Engineer: The target is a Desulfobacterales protein containing a dinitrogenase iron-molybdenum cofactor biosynthesis domain. Its site consists mostly of loops, and the binder is a helical miniprotein of 91 residues.

Target sequence: MIKRILIPISGDDVAPRFDLATEVLVILISRNNEIEEERTVVLPGASAEKLCHLILTENIHILICGAIEDEFYQFLKWKKVTIFDSVISSWQNAFDCYLNNTLSPGAILYPRIVENTPYQF

Starting binder: SLAELLRHVENDPDAKEFARELLAGKDPADAVADYRKRSKASQFRGAGPPINAVLSDLFAALLAVYLAGENDYGLTPEEEAEVEAFVERVR

Co-folded model of the target and the binder:
């Protein structure tokens, strides 16, 4: 079966905020994880509600995104969308991790500067 | 890469303001508290650890290049240049 993946983006990166994204990437992959289609959709303006609507009308199975308000997270979960939220990464790295089954919500995929956080907030 | 961190910060208006506050000499704890209030972090799914990682790494980069002048974090000269360019863009 074909899987439909949506990633809110800002340039090469997963958009930091789901609610502020104006550009999304839609990727269709085969059951062999081969890319069958890849397209960019430019939104008229930032709207989490309209982005949720797009996710439903495009029959998206998987959302890979940055920070998302809990209201919209719960709505999309209710609609059976699988969500990898709070991802900090290029979208290419996040997508590769998804294909390799190594992506988790909250993934930070750039090399950390502070391994032993000497300054704690 | 460091470039990924810096782009993430530039694309988050609240994180960008945090960087400006640090460069202006604001106390880091106060800047973090203001970031959380300004961004409404409590309303976001999974906002604690990933945000803290970004803010901590940004502060380390700024310390290494601008605030303390000692690169205790192993930034390369190229990474230092990336931090400098980032600062020029956000000021």
């Amino acid at each position: 079966m074909i899987k439909r993946i949506l990633i809110p983006i800002s340039g090469d990166d997963v958009a930091p905020r789901f609610d502020l994204a104006t550009e999304v990437l839609v990727i269709l992959i085969s059951r062999n994880n081969e890319i069958e289609e890849e397209r960019t959709v430019v939104l008229p303006g930032a709207s989490a509600e309209k982005l949720c609507h797009l996710i439903l009308t495009e029959n998206i199975h998987i959302l890979i995104c940055g920070a998302i308000e809990d209201e919209f997270y719960q709505f999309l979960k209710w609609k059976k969308v699988t969500i990898f939220d709070s991802v900090i990464s290029s979208w290419q790295n996040a997508f590769d991790c998804y294909l390799n089954n190594t992506l988790s919500p909250g993934a930070i995929l750039y090399p950390r500067i502070v391994e032993n956080t000497p300054y704690q907030f | 890469s460091l470039a990924e961190l810096l782009r993430h910060v530039e694309n988050d208006p609240d994180a960008k303001e945090f960087a400006r506050e640090l460069l202006a000499g604001k106390d880091p704890a106060d800047a973090v508290a203001d970031y959380r209030k300004r961004s409404k972090a409590s309303q976001f799914r999974g906002a604690g650890p990933p945000i803290n990682a970004v803010l901590s790494d940004l502060f380390a980069a700024l310390l290494a290049v601008y605030l303390a002048g000692e690169n205790d974090y192993g930034l390369t000269p190229e990474e230092e240049a990336e931090v400098e360019a980032f600062v020029e863009r956000v000021r």

Analyst: All structures and binding effects here are computed estimates, with no experimental test behind them. Each mutant builds on the working design, the best so far.

Engineer: What does Pro13Trp do in the binder's second helix?

Analyst: It is predicted to destabilize the complex. Proline rests against target Leu20, and the mutant has no reliable pose, so tryptophan may be too bulky there.

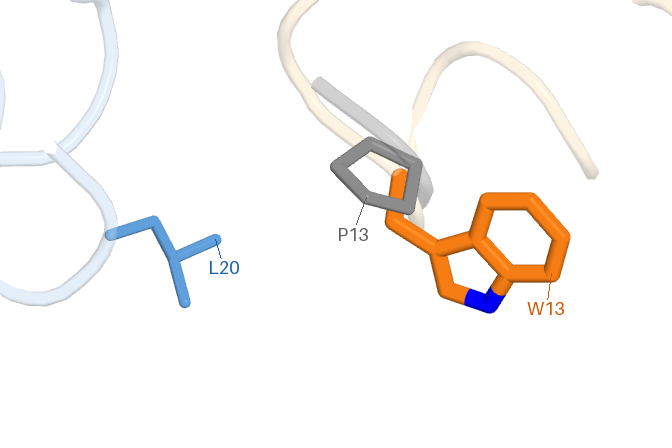
Pro13Trp is shown beside target Leu20, with the old side chain gray, the new one orange and the target blue. These views use one predicted model apiece and draw its polar contacts as dashes; only those that persist from model to model count as bonds in the text.

Engineer: And Leu55Pro, in the fourth helix?

Analyst: It is predicted to be very harmful. Leucine only grazes target Phe121, yet the mutant cannot be placed confidently, probably because proline disrupts the helix.

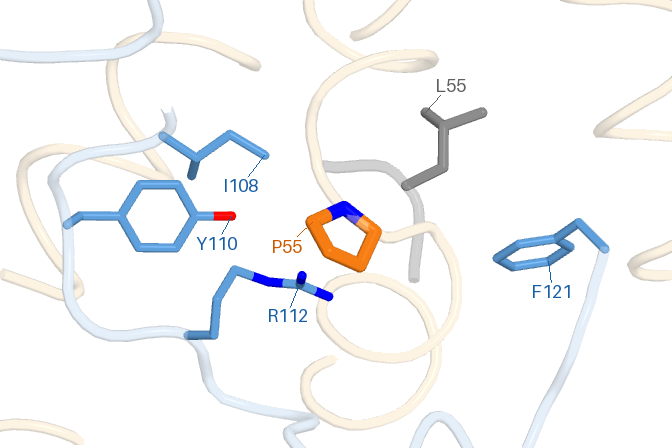
Leu55Pro is overlaid on the earlier pose near target Arg112 and Phe121.

Engineer: What about Leu5Phe, His8Met and Ala53Trp together?

Analyst: They are predicted to destabilize the complex greatly. In the first helix, Leu5 meets target Tyr110 and His8 meets target Pro16 and Ile88; the fourth helix's Ala53 skims target Ile108. No dependable pose emerges, and no single change can be blamed.

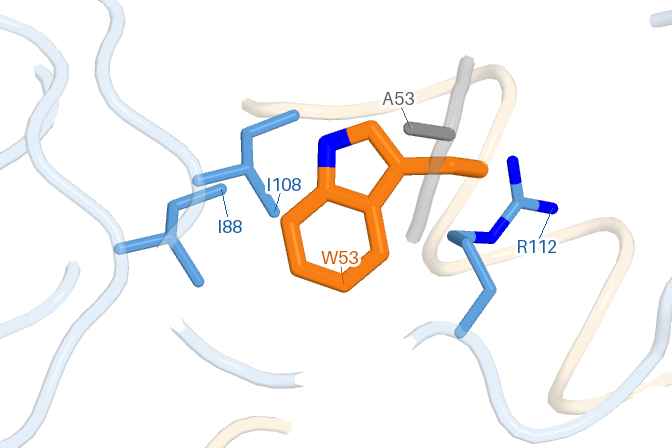
Ala53Trp is shown with target Ile88, Ile108 and Arg112.

Engineer: How do Leu5Lys, Ser39Asp and Gln43His fare?

Analyst: This set is predicted to be very harmful, leaving the pose uncertain. Originally Ser39 brushes target Arg17, and Gln43 bonds backbone to backbone with target Asp70. Lysine may suit target Tyr110 less than leucine does, but its effect is not isolated.

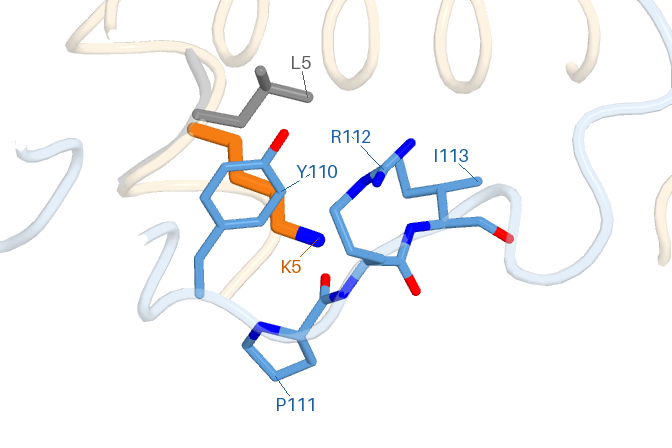
Leu5Lys is overlaid on the earlier pose near target Tyr110 and Ile113.

Engineer: And Gln43Arg alone, in the binder's loop?

Analyst: It is predicted to stabilize the complex and joins the working design. The backbone bond to target Asp70 persists, and binder His8 gains target Asp13 and Tyr110, though some contacts elsewhere go. Positive charge may suit the acidic target Glu69 and Asp70, but Arg43 shows no salt bridge.

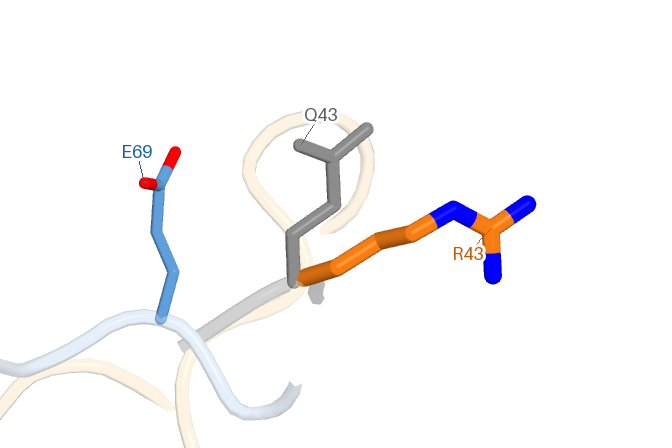
Gln43Arg is shown beside target Glu69.

Engineer: What follows from His8Phe, Leu22Val and Arg43Ser?

Analyst: They are predicted to be harmful. Phenylalanine keeps target Pro16 and Ile88 but loses Asp13 and Tyr110. Serine preserves the backbone bond without the charge, and neither residue at binder position 22 has a lasting target contact. Either loss could matter.

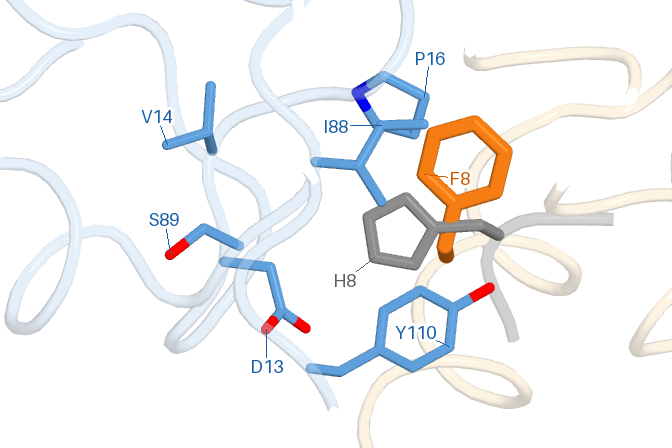
His8Phe is shown with target Asp13, Pro16, Ile88 and Tyr110.

Engineer: What of Glu4Ile, Phe18Glu and Arg45Ser?

Analyst: Strong destabilization is predicted, with no trustworthy pose. Glu4 normally touches target Tyr110, and Phe18 target Phe121, while Arg45 hydrogen-bonds to target Tyr73 and pairs with Asp85. Removing aromatic packing and a salt bridge together is plausibly costly.

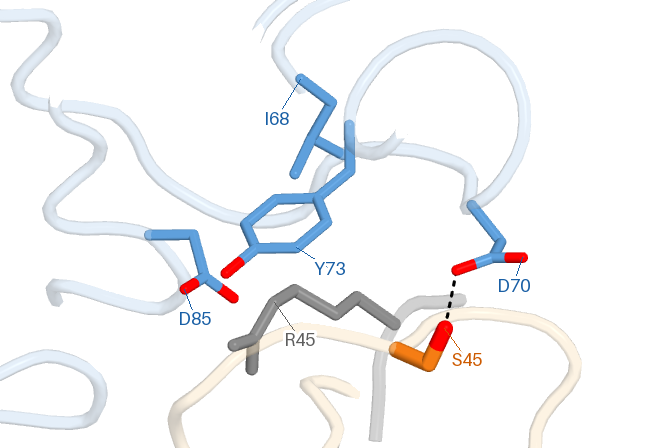
Arg45Ser is shown with target Tyr73 and Asp85.

Engineer: And Arg7Met, Phe44Tyr and Ala53Ile?

Analyst: They are predicted to be very harmful. Methionine cannot reproduce Arg7's salt bridge to target Asp13. Phe44 nestles among target Arg17, Ala67, Ile68 and Glu69, where a hydroxyl might not fit, and Ala53's backbone bonds to target Arg112. Without a settled pose, the cause stays open.

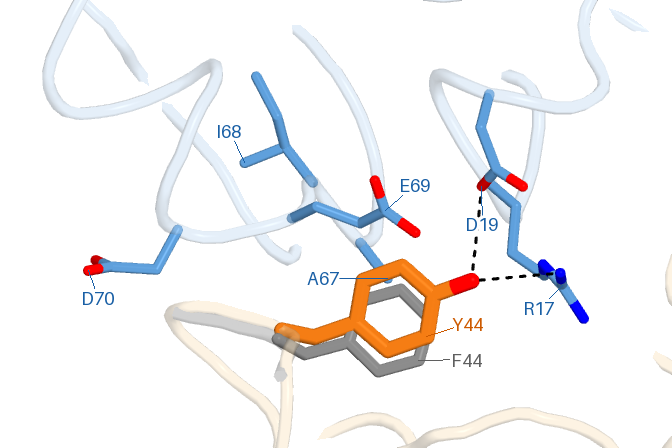
Phe44Tyr is shown with target Arg17, Ala67, Ile68 and Glu69.

Engineer: What about Val54Trp, Leu55Phe and Ala61Tyr?

Analyst: The trio is predicted to destabilize the complex severely. Val54 lightly touches target Ile88, Leu55 lies against target Phe121, and Ala61 grazes target Ile113. Larger rings may crowd this face of the fourth helix, although the mutant's placement is unclear.

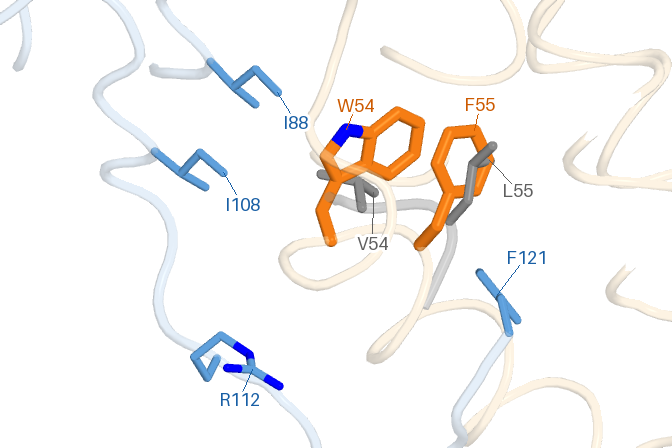
Val54Trp and Leu55Phe are shown with target Ile88, Arg112 and Phe121.

Engineer: What does His8Tyr do?

Analyst: It is predicted to be very harmful. Like phenylalanine, tyrosine retains target Pro16 and Ile88 while giving up Asp13 and Tyr110. Histidine's smaller polar ring seems to fit better.

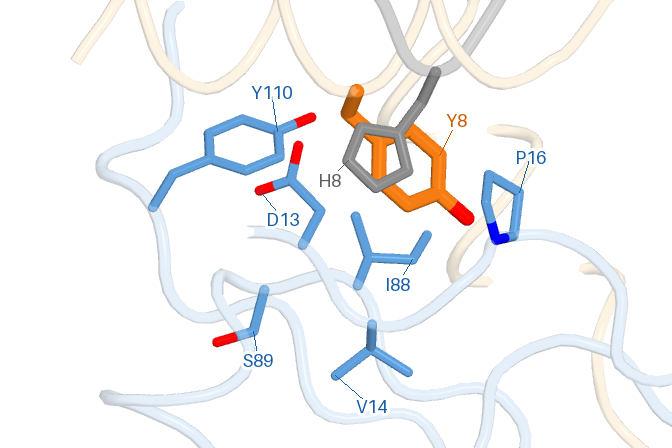
His8Tyr is shown with target Asp13, Pro16, Ile88 and Tyr110.

Engineer: And Val54Trp by itself?

Analyst: It is predicted to destabilize the complex greatly. Tryptophan presses against target Ile88, but binder Leu5 loses target Arg112, and binder Tyr35 and Arg36 lose target Phe121. The bulk may shift the binder away from its other contacts.

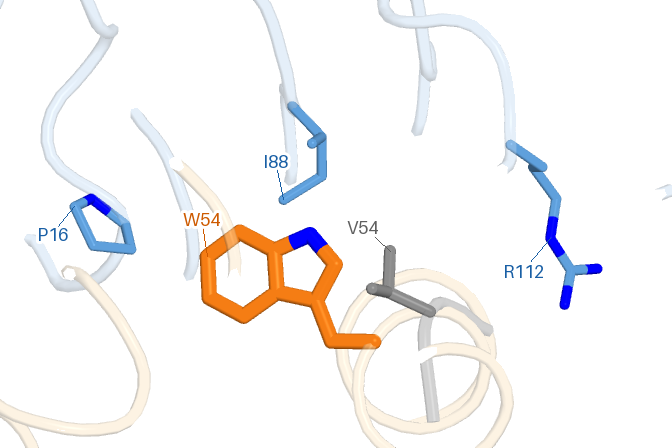
Val54Trp is shown with target Pro16, Ile88 and Arg112.

Engineer: How about His8Arg, Arg45Val and Ala53Gln?

Analyst: The combination is predicted to be very harmful and yields no convincing pose. Valine cannot replace arginine's polar bonds to target Tyr73 and Asp85, and the histidine ring against target Pro16 is gone. Each change's share is unknown.

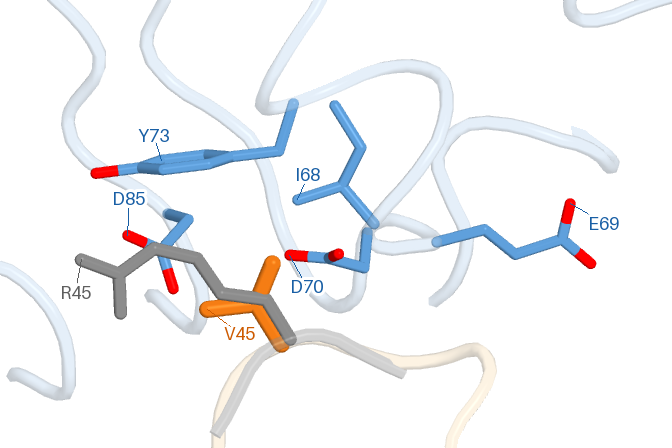
Arg45Val is shown with target Ile68, Tyr73 and Asp85.

Engineer: What about Leu2Asn, Asn52Met and Ser56Glu?

Analyst: They are predicted to stabilize the complex greatly, and all enter the working design. Where serine touches target Thr117, Glu56 lies along target Tyr119, Gln120 and Phe121 and bonds to the Phe121 backbone. Met52 gives up asparagine's bond to that backbone but keeps the packing, and Asn2 settles against target Ile113. Longer side chains may hold the target's tail better, though the changes are not separated.

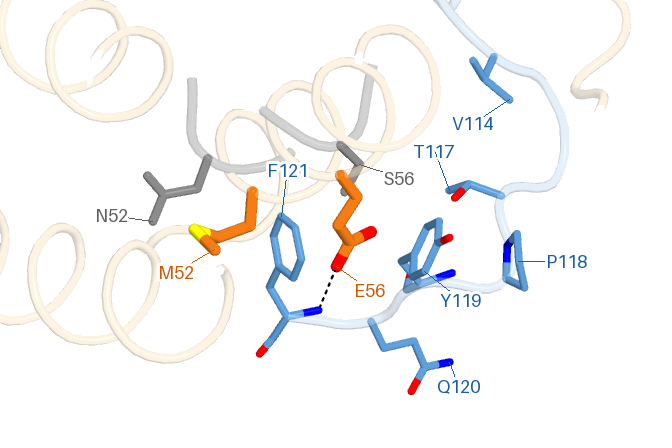
Ser56Glu and Asn52Met are shown with target Tyr119, Gln120 and Phe121.

Engineer: And Phe18Asp, Arg45Lys and Phe59Leu?

Analyst: A large destabilization is predicted. Binder positions 18 and 59 both lose target Phe121. Lysine keeps the salt bridge to target Asp85 but not the hydrogen bond to Tyr73. A new bridge from binder Arg43 to target Glu69 apparently cannot compensate.

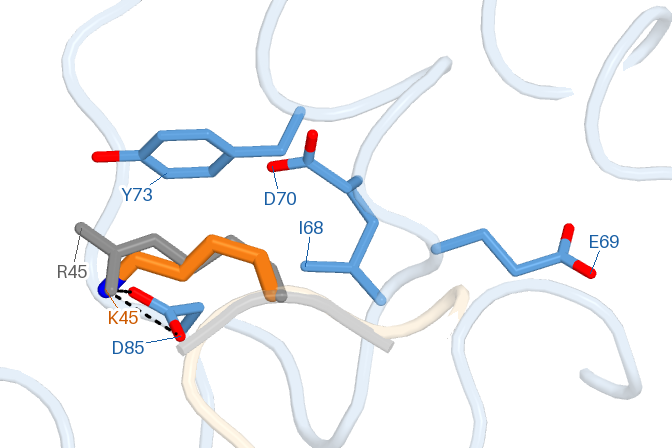
Arg45Lys is shown with target Asp70, Tyr73 and Asp85.

Engineer: What does Ala53Glu do?

Analyst: It is predicted to be harmless but brings no gain, so alanine stays. Alanine skims target Ile108 and Arg112; glutamate leans on Ile108 without forming a salt bridge.

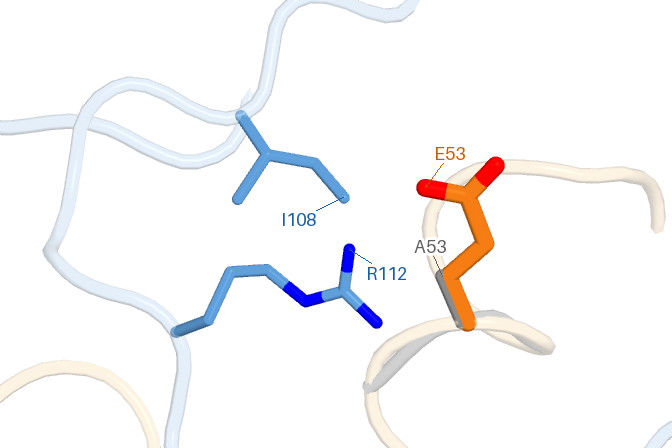
Ala53Glu is shown with target Ile108 and Arg112.

Engineer: And Pro50Phe, in the same helix?

Analyst: That is predicted to be very harmful. Proline fits against target Gly106 and Ile108, and the mutant has no well-defined pose. There may be too little room for a benzene ring.

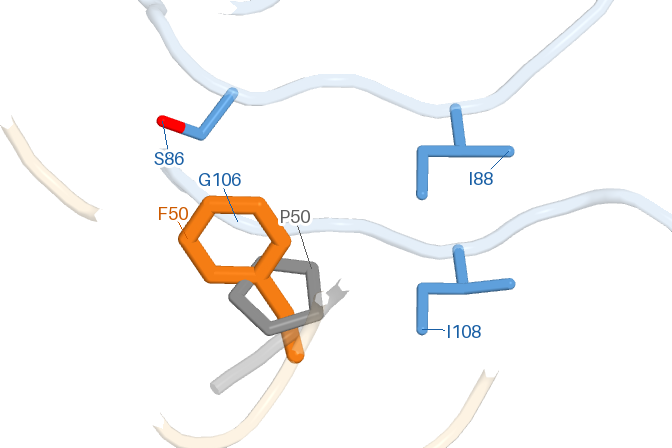
Pro50Phe is shown with target Gly106 and Ile108.

Engineer: How do Leu5Trp, Ser42Lys and Phe59His fare?

Analyst: They are predicted to be helpful and pass into the working design. Trp5 keeps target Tyr110 and Ile113 but loses Arg112. Lys42 trades a faint touch on target Glu69 for packing against Arg17. His59 retains target Tyr119 and Phe121 and adds a hydrogen bond to Tyr119. A polar ring may suit that spot, but credit belongs to the set.

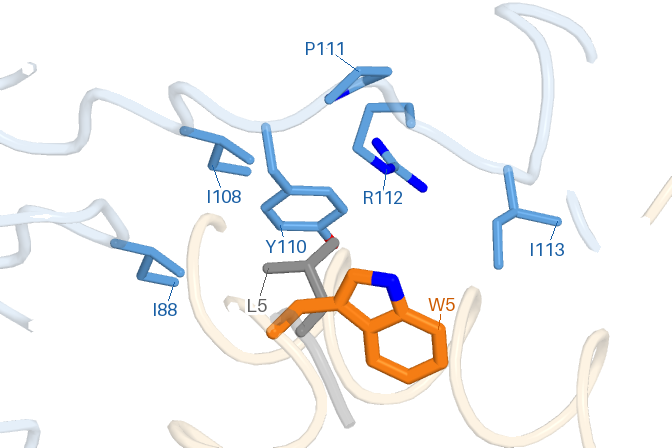
Leu5Trp is shown with target Tyr110, Arg112 and Ile113.

Engineer: What about Arg7Tyr, in the first helix?

Analyst: It is predicted to destabilize the complex sharply. Tyrosine touches target Asp13 but cannot form arginine's salt bridge, suggesting that charge matters here.

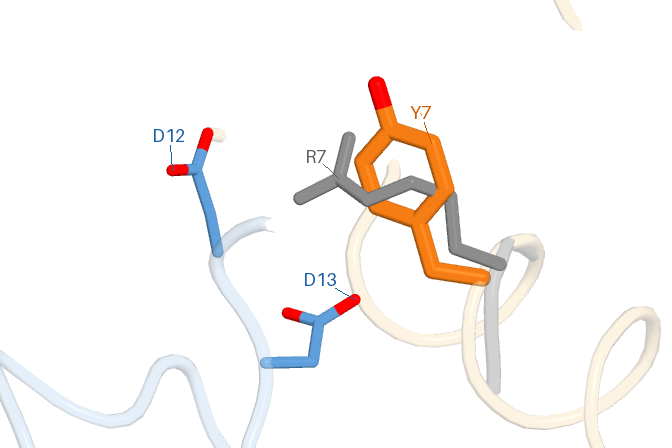
Arg7Tyr is shown with target Asp12 and Asp13.

Engineer: And Arg43Gly?

Analyst: It is predicted to be harmful. The backbone bond to target Asp70 survives, but binder Arg45 loses its own to target Ile68. Glycine may loosen the loop as well as removing charge.

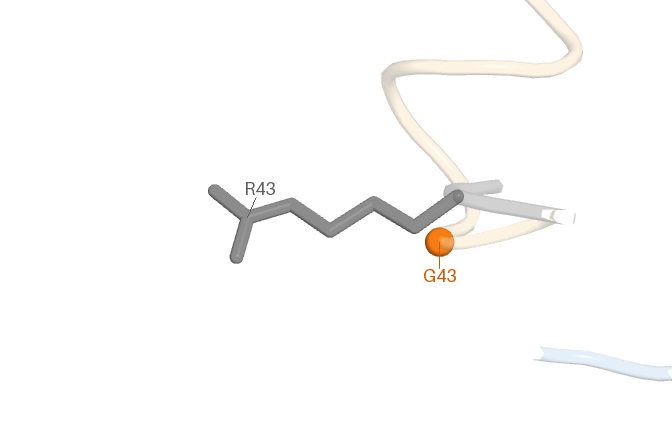
Arg43Gly is shown with no target residue near enough to draw.

Engineer: Which design is best overall?

Analyst: The one carrying Leu2Asn, Leu5Trp, Ser42Lys, Gln43Arg, Asn52Met, Ser56Glu and Phe59His, whose complex is predicted to be far more stable than the starting one.

Final binder: SNAEWLRHVENDPDAKEFARELLAGKDPADAVADYRKRSKAKRFRGAGPPIMAVLEDLHAALLAVYLAGENDYGLTPEEEAEVEAFVERVR

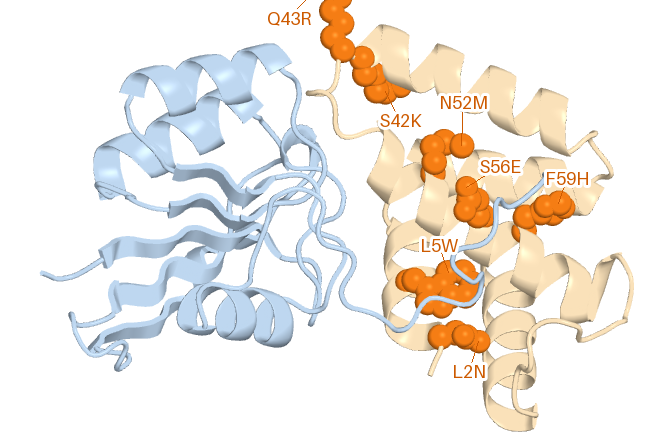
The final complex shows the target in pale blue, the binder in pale orange and the changed side chains as orange spheres.

Engineer: What does this target want from a binder?

Analyst: The predictions favor surrounding target Tyr119 and Phe121 with rings and long side chains: binder Phe18, Met52, Glu56 and His59. They favor arginine at binder position 7 for target Asp13, at 45 for target Tyr73 and Asp85, and at 43 near target Glu69. Binder Phe44 supplies aromatic packing, position 5 suits a large nonpolar residue, and position 8 prefers histidine. Binder Asp14 and Asp57 pair with target Arg17 and Arg112 respectively, though neither is varied.

The predictions argue against bulky rings at binder positions 13, 50 and 54, proline at 55, glycine at 43, and combinations that strip the packing from target Phe121.